# Substitutions in an antibody Fv against a lactoylglutathione lyase relative

The target was a predicted enzyme related to lactoylglutathione lyase, from Pseudomonadota.

Target sequence: MSQHEKLNYVEFGSTDLSATKAFFKAVFGWTFTDYGDQYTAFENQGLDGGFYQSDKVNTVENGGALLVLYSDSLAMTYDKVVNNGGTIVQDTFEFPGGYRFHFTEPSGNEFAVWSKTNS

Starting Fv, with its heavy chain (HC) and light chain (LC) each numbered sequentially: VH: QVQLVQSGAEVKKPGASVKVSCKASGYSSIPYYYNWMRQAPGQGLEWMGWINDDDGSTTYADKFQGRVTFTLDTSISTAYMELSRLRSDDTAVYYCARSRAQSHFMPGIFFIWGQGTLVTVSS VL: DVVMTQSPLSLPVTLGQPASISCRSSQSLLDSNGNTYLHWYLQKPGQSPQLLIYLASHRFSGVPDRFSGSGSGTDFTLKISRVEAEDVGVYYCMQSVQEPPTFGQGTKLEIK

Structure prediction before any mutation:
């Protein structure tokens, strides 16, 4: 249920919707609902959201928002990212509160994963 | 596949009200607009407004403002359109159709329609 | 409101021949996101409308590739490369770039 004036939905461009869906399914277990071949939606991943067919993708370098996923095991998630067509763009580093790495999914959208420990 | 199933045909007298239902099969937590259109005999399509199935907010086309009310029963995935003070020129087939709420990419695309409900207003 | 004007309003076509339907809008249907919010629906006899083309040129799921949409700005075309008997009905263009969404008057396609 939507809450008044809270963050509610997120959308990203993707250059290859099939590759983006396959990545998020394999690494994070996401499921998708397709609307033709130009749009796909996901639910209950901290937010609801979607990917739309586009030549433009979201990166920190281009001033885009960084969405950060949490993992209980950073090393395991890191390996899943690499083994499923993701690209590490900032290798694991420490910050106040834990450890984080940044990756791009196959279409080039940048995300991060954080954990309390580097294990 | 989501389907929209509407209530059956109605015959009404001028001055009465009619309430048409639109039930969605299949569940999704993603918000949709239920859009309402009508089509008078031999005429084209006319948009009447929408209701957001997440928060119940509504927009009514100016022509229908004050005569139409959209409501929801989310427990049974059903939207309703009630049109009051019926006139003979309200005789039409009434359609519900879903569009995506909150998407900047998919707004106002009616990708699935109900089967239509004939409302006949005659004395 | 955005006025949508279709032509022709009646389109008799020989089976197997191409058909073309024009739709013109009173203002641009291009959104700031780069997409053009012009859609085509087919209403077959006795049925509700069904989505054929969205965002000017993209076929919806299950729509045969003999249907194509084109155009930009204010001028749009729906083409059927080879008309089949099942294509009979009324074709509507619709804009959703701004509220209220508005429809063209419809083009009735018939087999002659």

Every structure and change in binding described here was computed rather than measured.

## Round 1: HC S103V + LC H58Y

Against the target, HC S103V + LC H58Y made for a worse predicted binder than the starting design, which remained the current lead. HC S103, in CDR-H3, had formed a hydrogen bond with target E11, while LC H58, in CDR-L2, had rested against target Q38.

The variant could not be placed reliably on the target, so its contacts were unknown. Valine has no hydroxyl to offer a carboxylate, and tyrosine needs more room than histidine. Either substitution, or both, could have caused the decline.

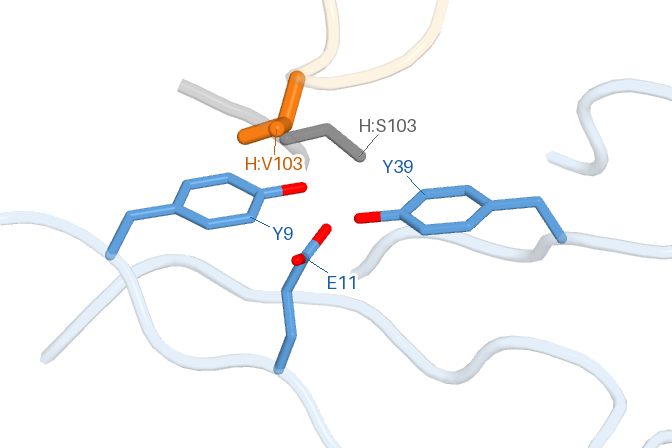
HC S103V is shown near target Y9, E11 and Y39, with the old side chain in gray, the new one in orange and the target residues in blue. Dashes in these pictures mark polar contacts in a single prediction; the text counts only contacts that most of the models share.

## Round 2: LC H58S

LC H58S was predicted to be unfavorable for binding and was set aside. In the current lead, the histidine ring lay against target Q38, but the variant gave no dependable binding geometry for comparison. Serine is much shorter and may have been unable to cover the same surface.

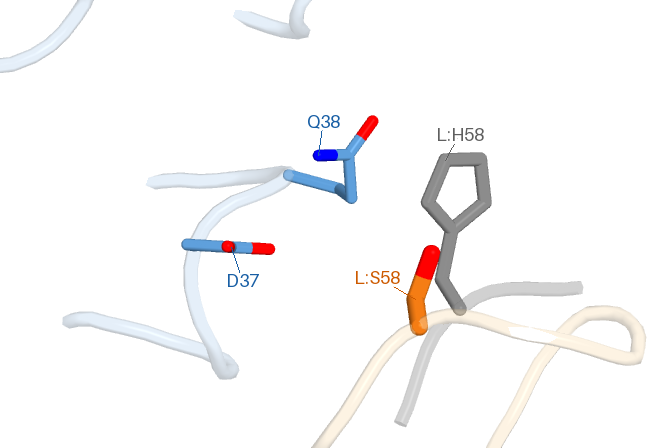
LC H58S is shown beside target D37 and Q38.

## Round 3: HC H104R

HC H104R was evaluated next, and the result was modelled as a looser binder than the current lead, which stayed in place. HC H104, in CDR-H3, had hydrogen bonded to target E11 through both its backbone and its side chain, and had packed against target Y52.

Arginine might seem a natural partner for glutamate, yet no convincing pose emerged. A plausible reading is that this site suits a compact ring that can serve both neighbors better than it suits a long, flexible cation.

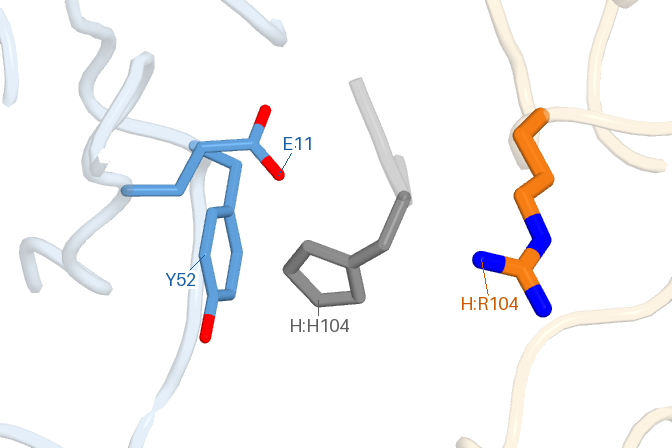
HC H104R is overlaid on the earlier design's pose, with target E11 and Y52.

## Round 4: HC S28Y + HC F105Y

HC S28Y + HC F105Y made for a poorer binder in the prediction, and neither substitution was kept. HC S28, in CDR-H1, had hydrogen bonded to target E43. HC F105, in CDR-H3, had nestled among target Q38, Y39 and Y52.

The variant's position on the target was uncertain. A bulky tyrosine may have failed to reproduce the serine's short reach, or the hydroxyl added at HC 105 may have crowded its neighbors. The paired change could not separate these possibilities.

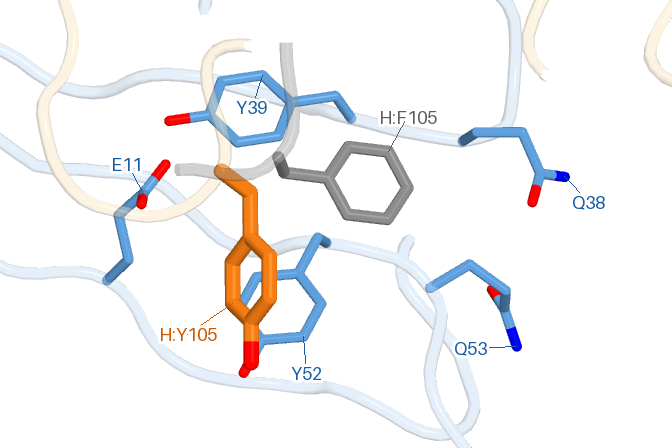
HC F105Y is overlaid on the earlier design's pose, among target residues including Q38, Y39 and Y52.

## Round 5: HC M106L

HC M106L was computed to be strongly favorable for binding, and the variant became the current lead. The methionine, in CDR-H3, had packed against target Y39. Leucine kept that contact and also reached target Y35, while nearby HC S103 gained packing against target Y39.

Both side chains are hydrophobic, but leucine is branched and has fewer rotatable bonds. Its broader shape probably fitted the two tyrosines better, with less flexibility to give up on binding. Even a conservative exchange can matter greatly when it changes how a surface is filled.

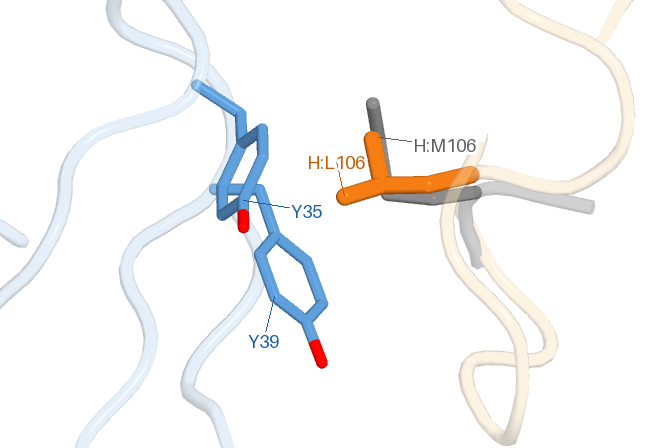
HC M106L is shown with target Y35 and Y39.

## Round 6: HC Y32F + HC F105Y

When HC Y32F + HC F105Y was evaluated, the variant was predicted to bind far more loosely than the current lead, and it was dropped. HC Y32, in CDR-H1, had hydrogen bonded to target Y35, and HC F105 had contacted target Q38, Y39 and Y52.

The pair removed a hydroxyl from one ring and added one to another, and no trustworthy pose resulted. HC F105Y had now appeared in two disfavored variants, which cast suspicion on it without isolating its effect.

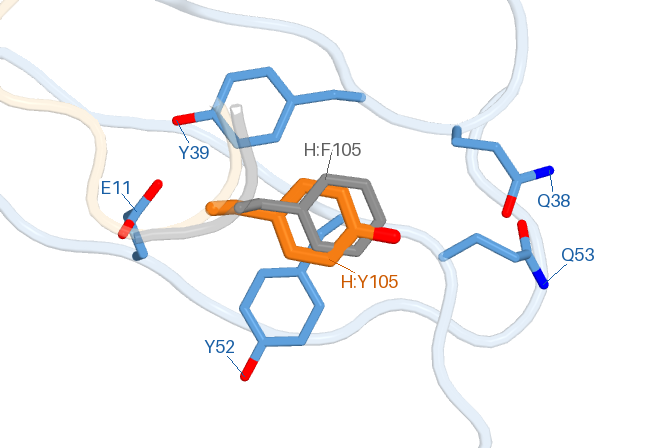
HC F105Y is shown with target E11, Q38, Y39, Y52 and Q53.

## Round 7: HC P31I

Against the target, HC P31I made for a better predicted binder, and it joined HC M106L in the current lead. The proline, in CDR-H1, had made no consistent contact with the target, and isoleucine only grazed target S2 and N8.

Such light contact hardly explained the gain. Replacing proline frees the backbone and restores an amide hydrogen, so the loop may have settled more comfortably against the target.

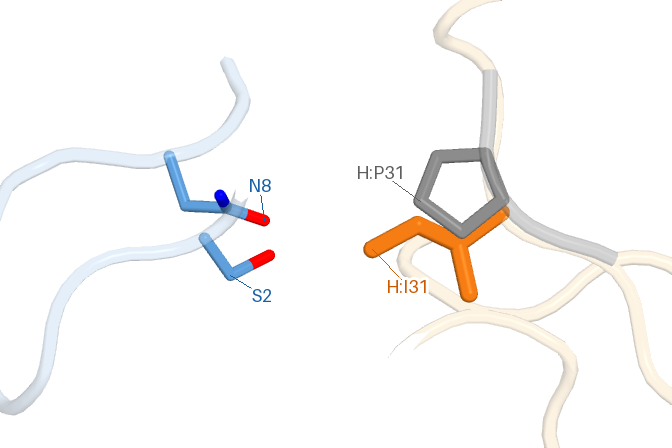
HC P31I is shown near target S2 and N8.

## Round 8: LC H58D

LC H58D was predicted to be strongly unfavorable for binding and was not retained. In the current lead, LC H58 both packed against target Q38 and hydrogen bonded to it. Aspartate kept the packing but lost the bond, and LC Y54 also lost its hydrogen bond to the backbone of target D37.

A negative charge near that acidic target residue may have unsettled the area. Since serine had also fared poorly at LC 58, the broader inference was that histidine's combination of a ring and hydrogen bonding suited the site.

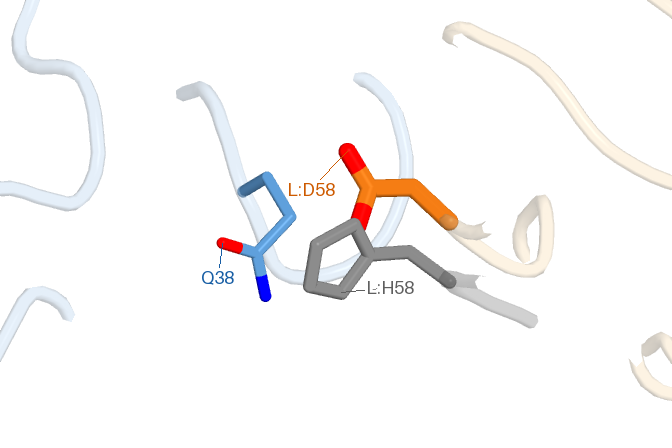
LC H58D is shown beside target Q38.

## Round 9: HC S29K + HC F105H

HC S29K + HC F105H came under evaluation and gave a far looser modelled binder than the current lead, which was retained. HC S29, in CDR-H1, had hydrogen bonded to target E43, N44 and D48, with a further bond from its backbone to E43. HC F105 had supplied packing against target Q38, Y39 and Y52.

No reliable arrangement was found for this variant. Lysine complements the acidic patch in charge but may have been too long for the serine's close network, while histidine offers a smaller, more polar ring than phenylalanine. Their separate contributions were unknown.

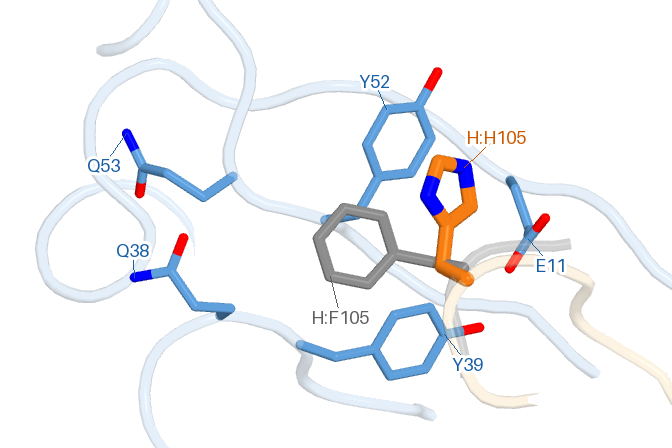
HC F105H is shown among target residues including Q38, Y39 and Y52.

## Round 10: HC F111W

HC F111W made for a much worse predicted binder, so phenylalanine stayed at this CDR-H3 position. Both rings packed against target Y35, but with tryptophan present, LC F60 in CDR-L2 lost its own contact with that tyrosine.

The two antibody chains shared target Y35, and the larger indole probably disturbed their joint fit. A substitution can preserve its own contact while costing a neighbor one.

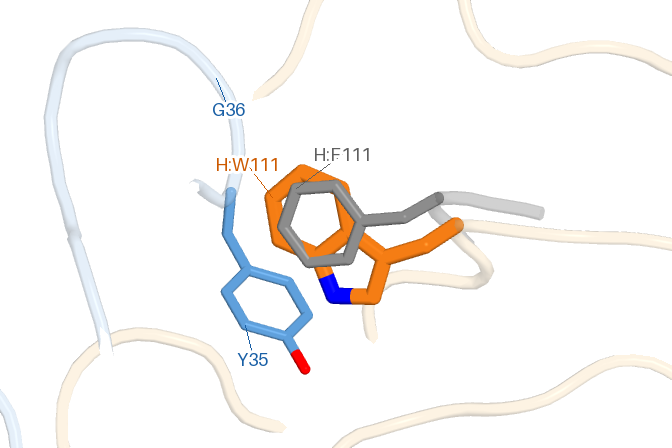
HC F111W is shown with target Y35 and G36.

## Round 11: HC I30S

HC I30S was computed to be highly unfavorable for binding and was discarded. The isoleucine, in CDR-H1, had lain against target E43 and D48. Serine replaced this packing with backbone and side-chain hydrogen bonds to E43, and HC R100 gained a hydrogen bond to target Y35.

The added bonds apparently did not make up for the lost bulk. Polar groups must give up water to pair with each other, and even acidic residues have methylene groups that a hydrophobic side chain can usefully cover.

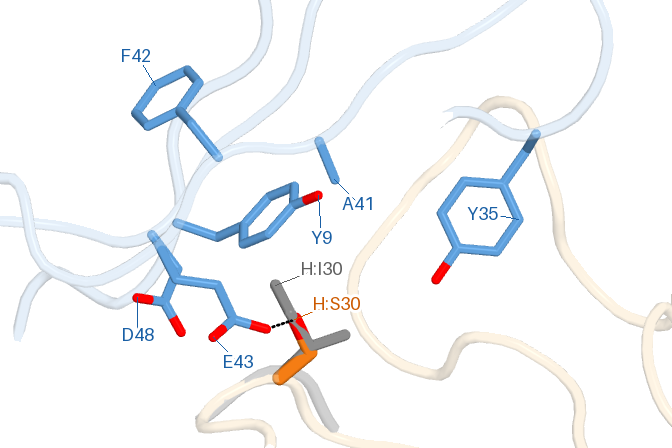
HC I30S is shown with target residues including Y35, A41, E43 and D48.

## Round 12: HC S29T

On evaluation, HC S29T was predicted to bind about as tightly as the current lead, which kept its serine. Threonine preserved the backbone hydrogen bond to target E43 and the side-chain bonds to E43 and D48, but not the bond to target N44.

This suggested that a small hydroxyl-bearing residue met the main needs of the site. The N44 bond was either dispensable or offset by something the contacts did not reveal.

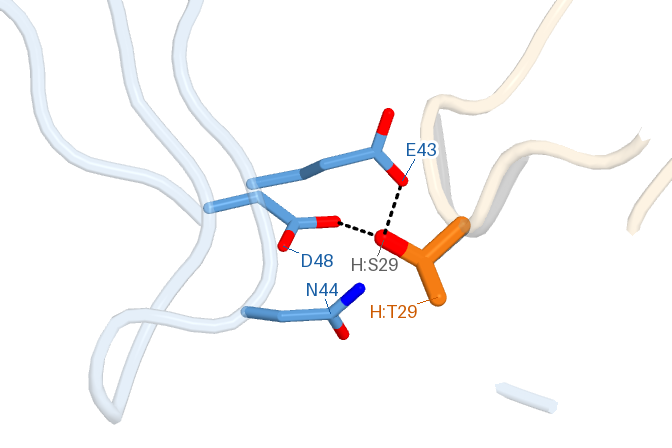
HC S29T is shown with target E43, N44 and D48.

## Round 13: LC Y54F

Against the target, LC Y54F made for a weaker modelled binder and was not carried forward. This framework tyrosine had hydrogen bonded to the backbone of target Y35, D37 and Q38 while its ring lay against G36 and Q38.

Phenylalanine kept the ring contacts and lost the hydrogen bonds. Because the two residues differ only by a hydroxyl, the comparison pointed fairly directly to that group as an anchor on the target backbone.

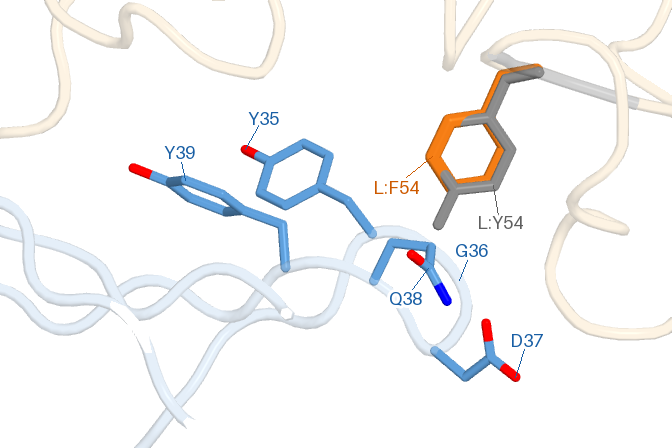
LC Y54F is shown alongside target Y35 through Y39.

## Round 14: HC I30L + HC Y32F

HC I30L + HC Y32F was predicted to be favorable for binding, and both CDR-H1 substitutions entered the current lead. Leucine kept the packing against target E43 and D48 and extended it to A41. Phenylalanine gave up the hydrogen bond to target Y35 and only brushed that residue. Elsewhere, HC S103 gained a hydrogen bond to target Y39.

Leucine's different branching may have improved the fit, but neither substitution was tested alone, so the credit belonged to the pair. The result did indicate that the HC Y32 hydroxyl was not essential in this setting.

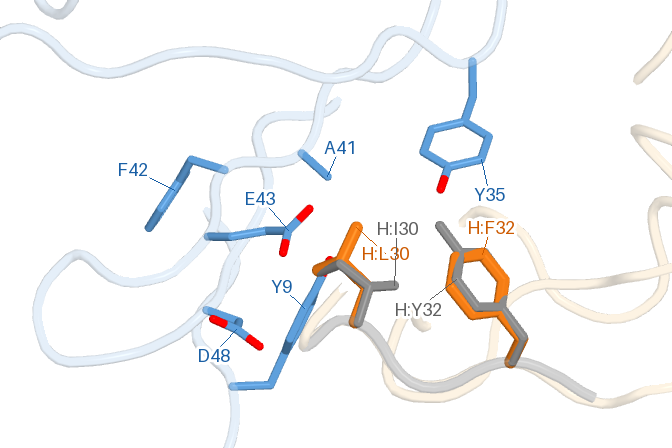
HC I30L + HC Y32F is shown with target residues including Y35, A41, E43 and D48.

## The final design

The best design overall carried HC I30L + HC P31I + HC Y32F + HC M106L and an unchanged LC. It was predicted to bind far better than the starting design, with a confidently modelled interface.

Final sequence: VH: QVQLVQSGAEVKKPGASVKVSCKASGYSSLIFYYNWMRQAPGQGLEWMGWINDDDGSTTYADKFQGRVTFTLDTSISTAYMELSRLRSDDTAVYYCARSRAQSHFLPGIFFIWGQGTLVTVSS VL: DVVMTQSPLSLPVTLGQPASISCRSSQSLLDSNGNTYLHWYLQKPGQSPQLLIYLASHRFSGVPDRFSGSGSGTDFTLKISRVEAEDVGVYYCMQSVQEPPTFGQGTKLEIK

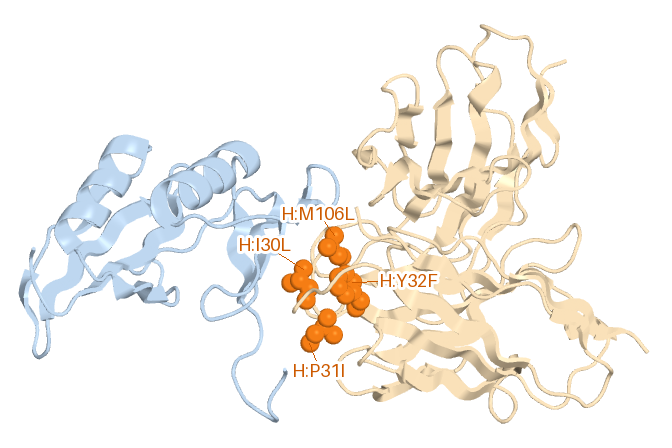
The whole final complex is shown with the target in pale blue, the binder in pale orange and the side chains that differ from the start as orange spheres.

## What the predictions favored

The predictions favored closely fitted hydrophobic side chains around target Y35, Y39 and Y52. Leucine was much preferred to methionine at HC 106, and phenylalanine to tryptophan at HC 111, where LC F60 shared target Y35. HC F105 also appeared worth keeping, although it was only ever replaced alongside another substitution.

At the acidic patch of target E43 and D48, the favored arrangement paired serine or threonine at HC 29 with a branched aliphatic residue at HC 30, while HC S28 added a hydrogen bond. Isoleucine was preferred to proline at HC 31. HC S103 and HC H104 engaged target E11, and the LC did best with tyrosine at 54 and histidine at 58 beside target Q38. HC D54, R100 and Q102 hydrogen bonded to target S2, Y9 and N8, respectively, but were never varied.

The predictions argued against enlarging the ring at HC 111, removing the LC Y54 hydroxyl, swapping the interface histidines for charged residues, or trading the packing at HC 30 for extra hydrogen bonds. They favored refining hydrophobic shape while keeping the polar anchors to target E11, E43 and the backbone from Y35 to Q38.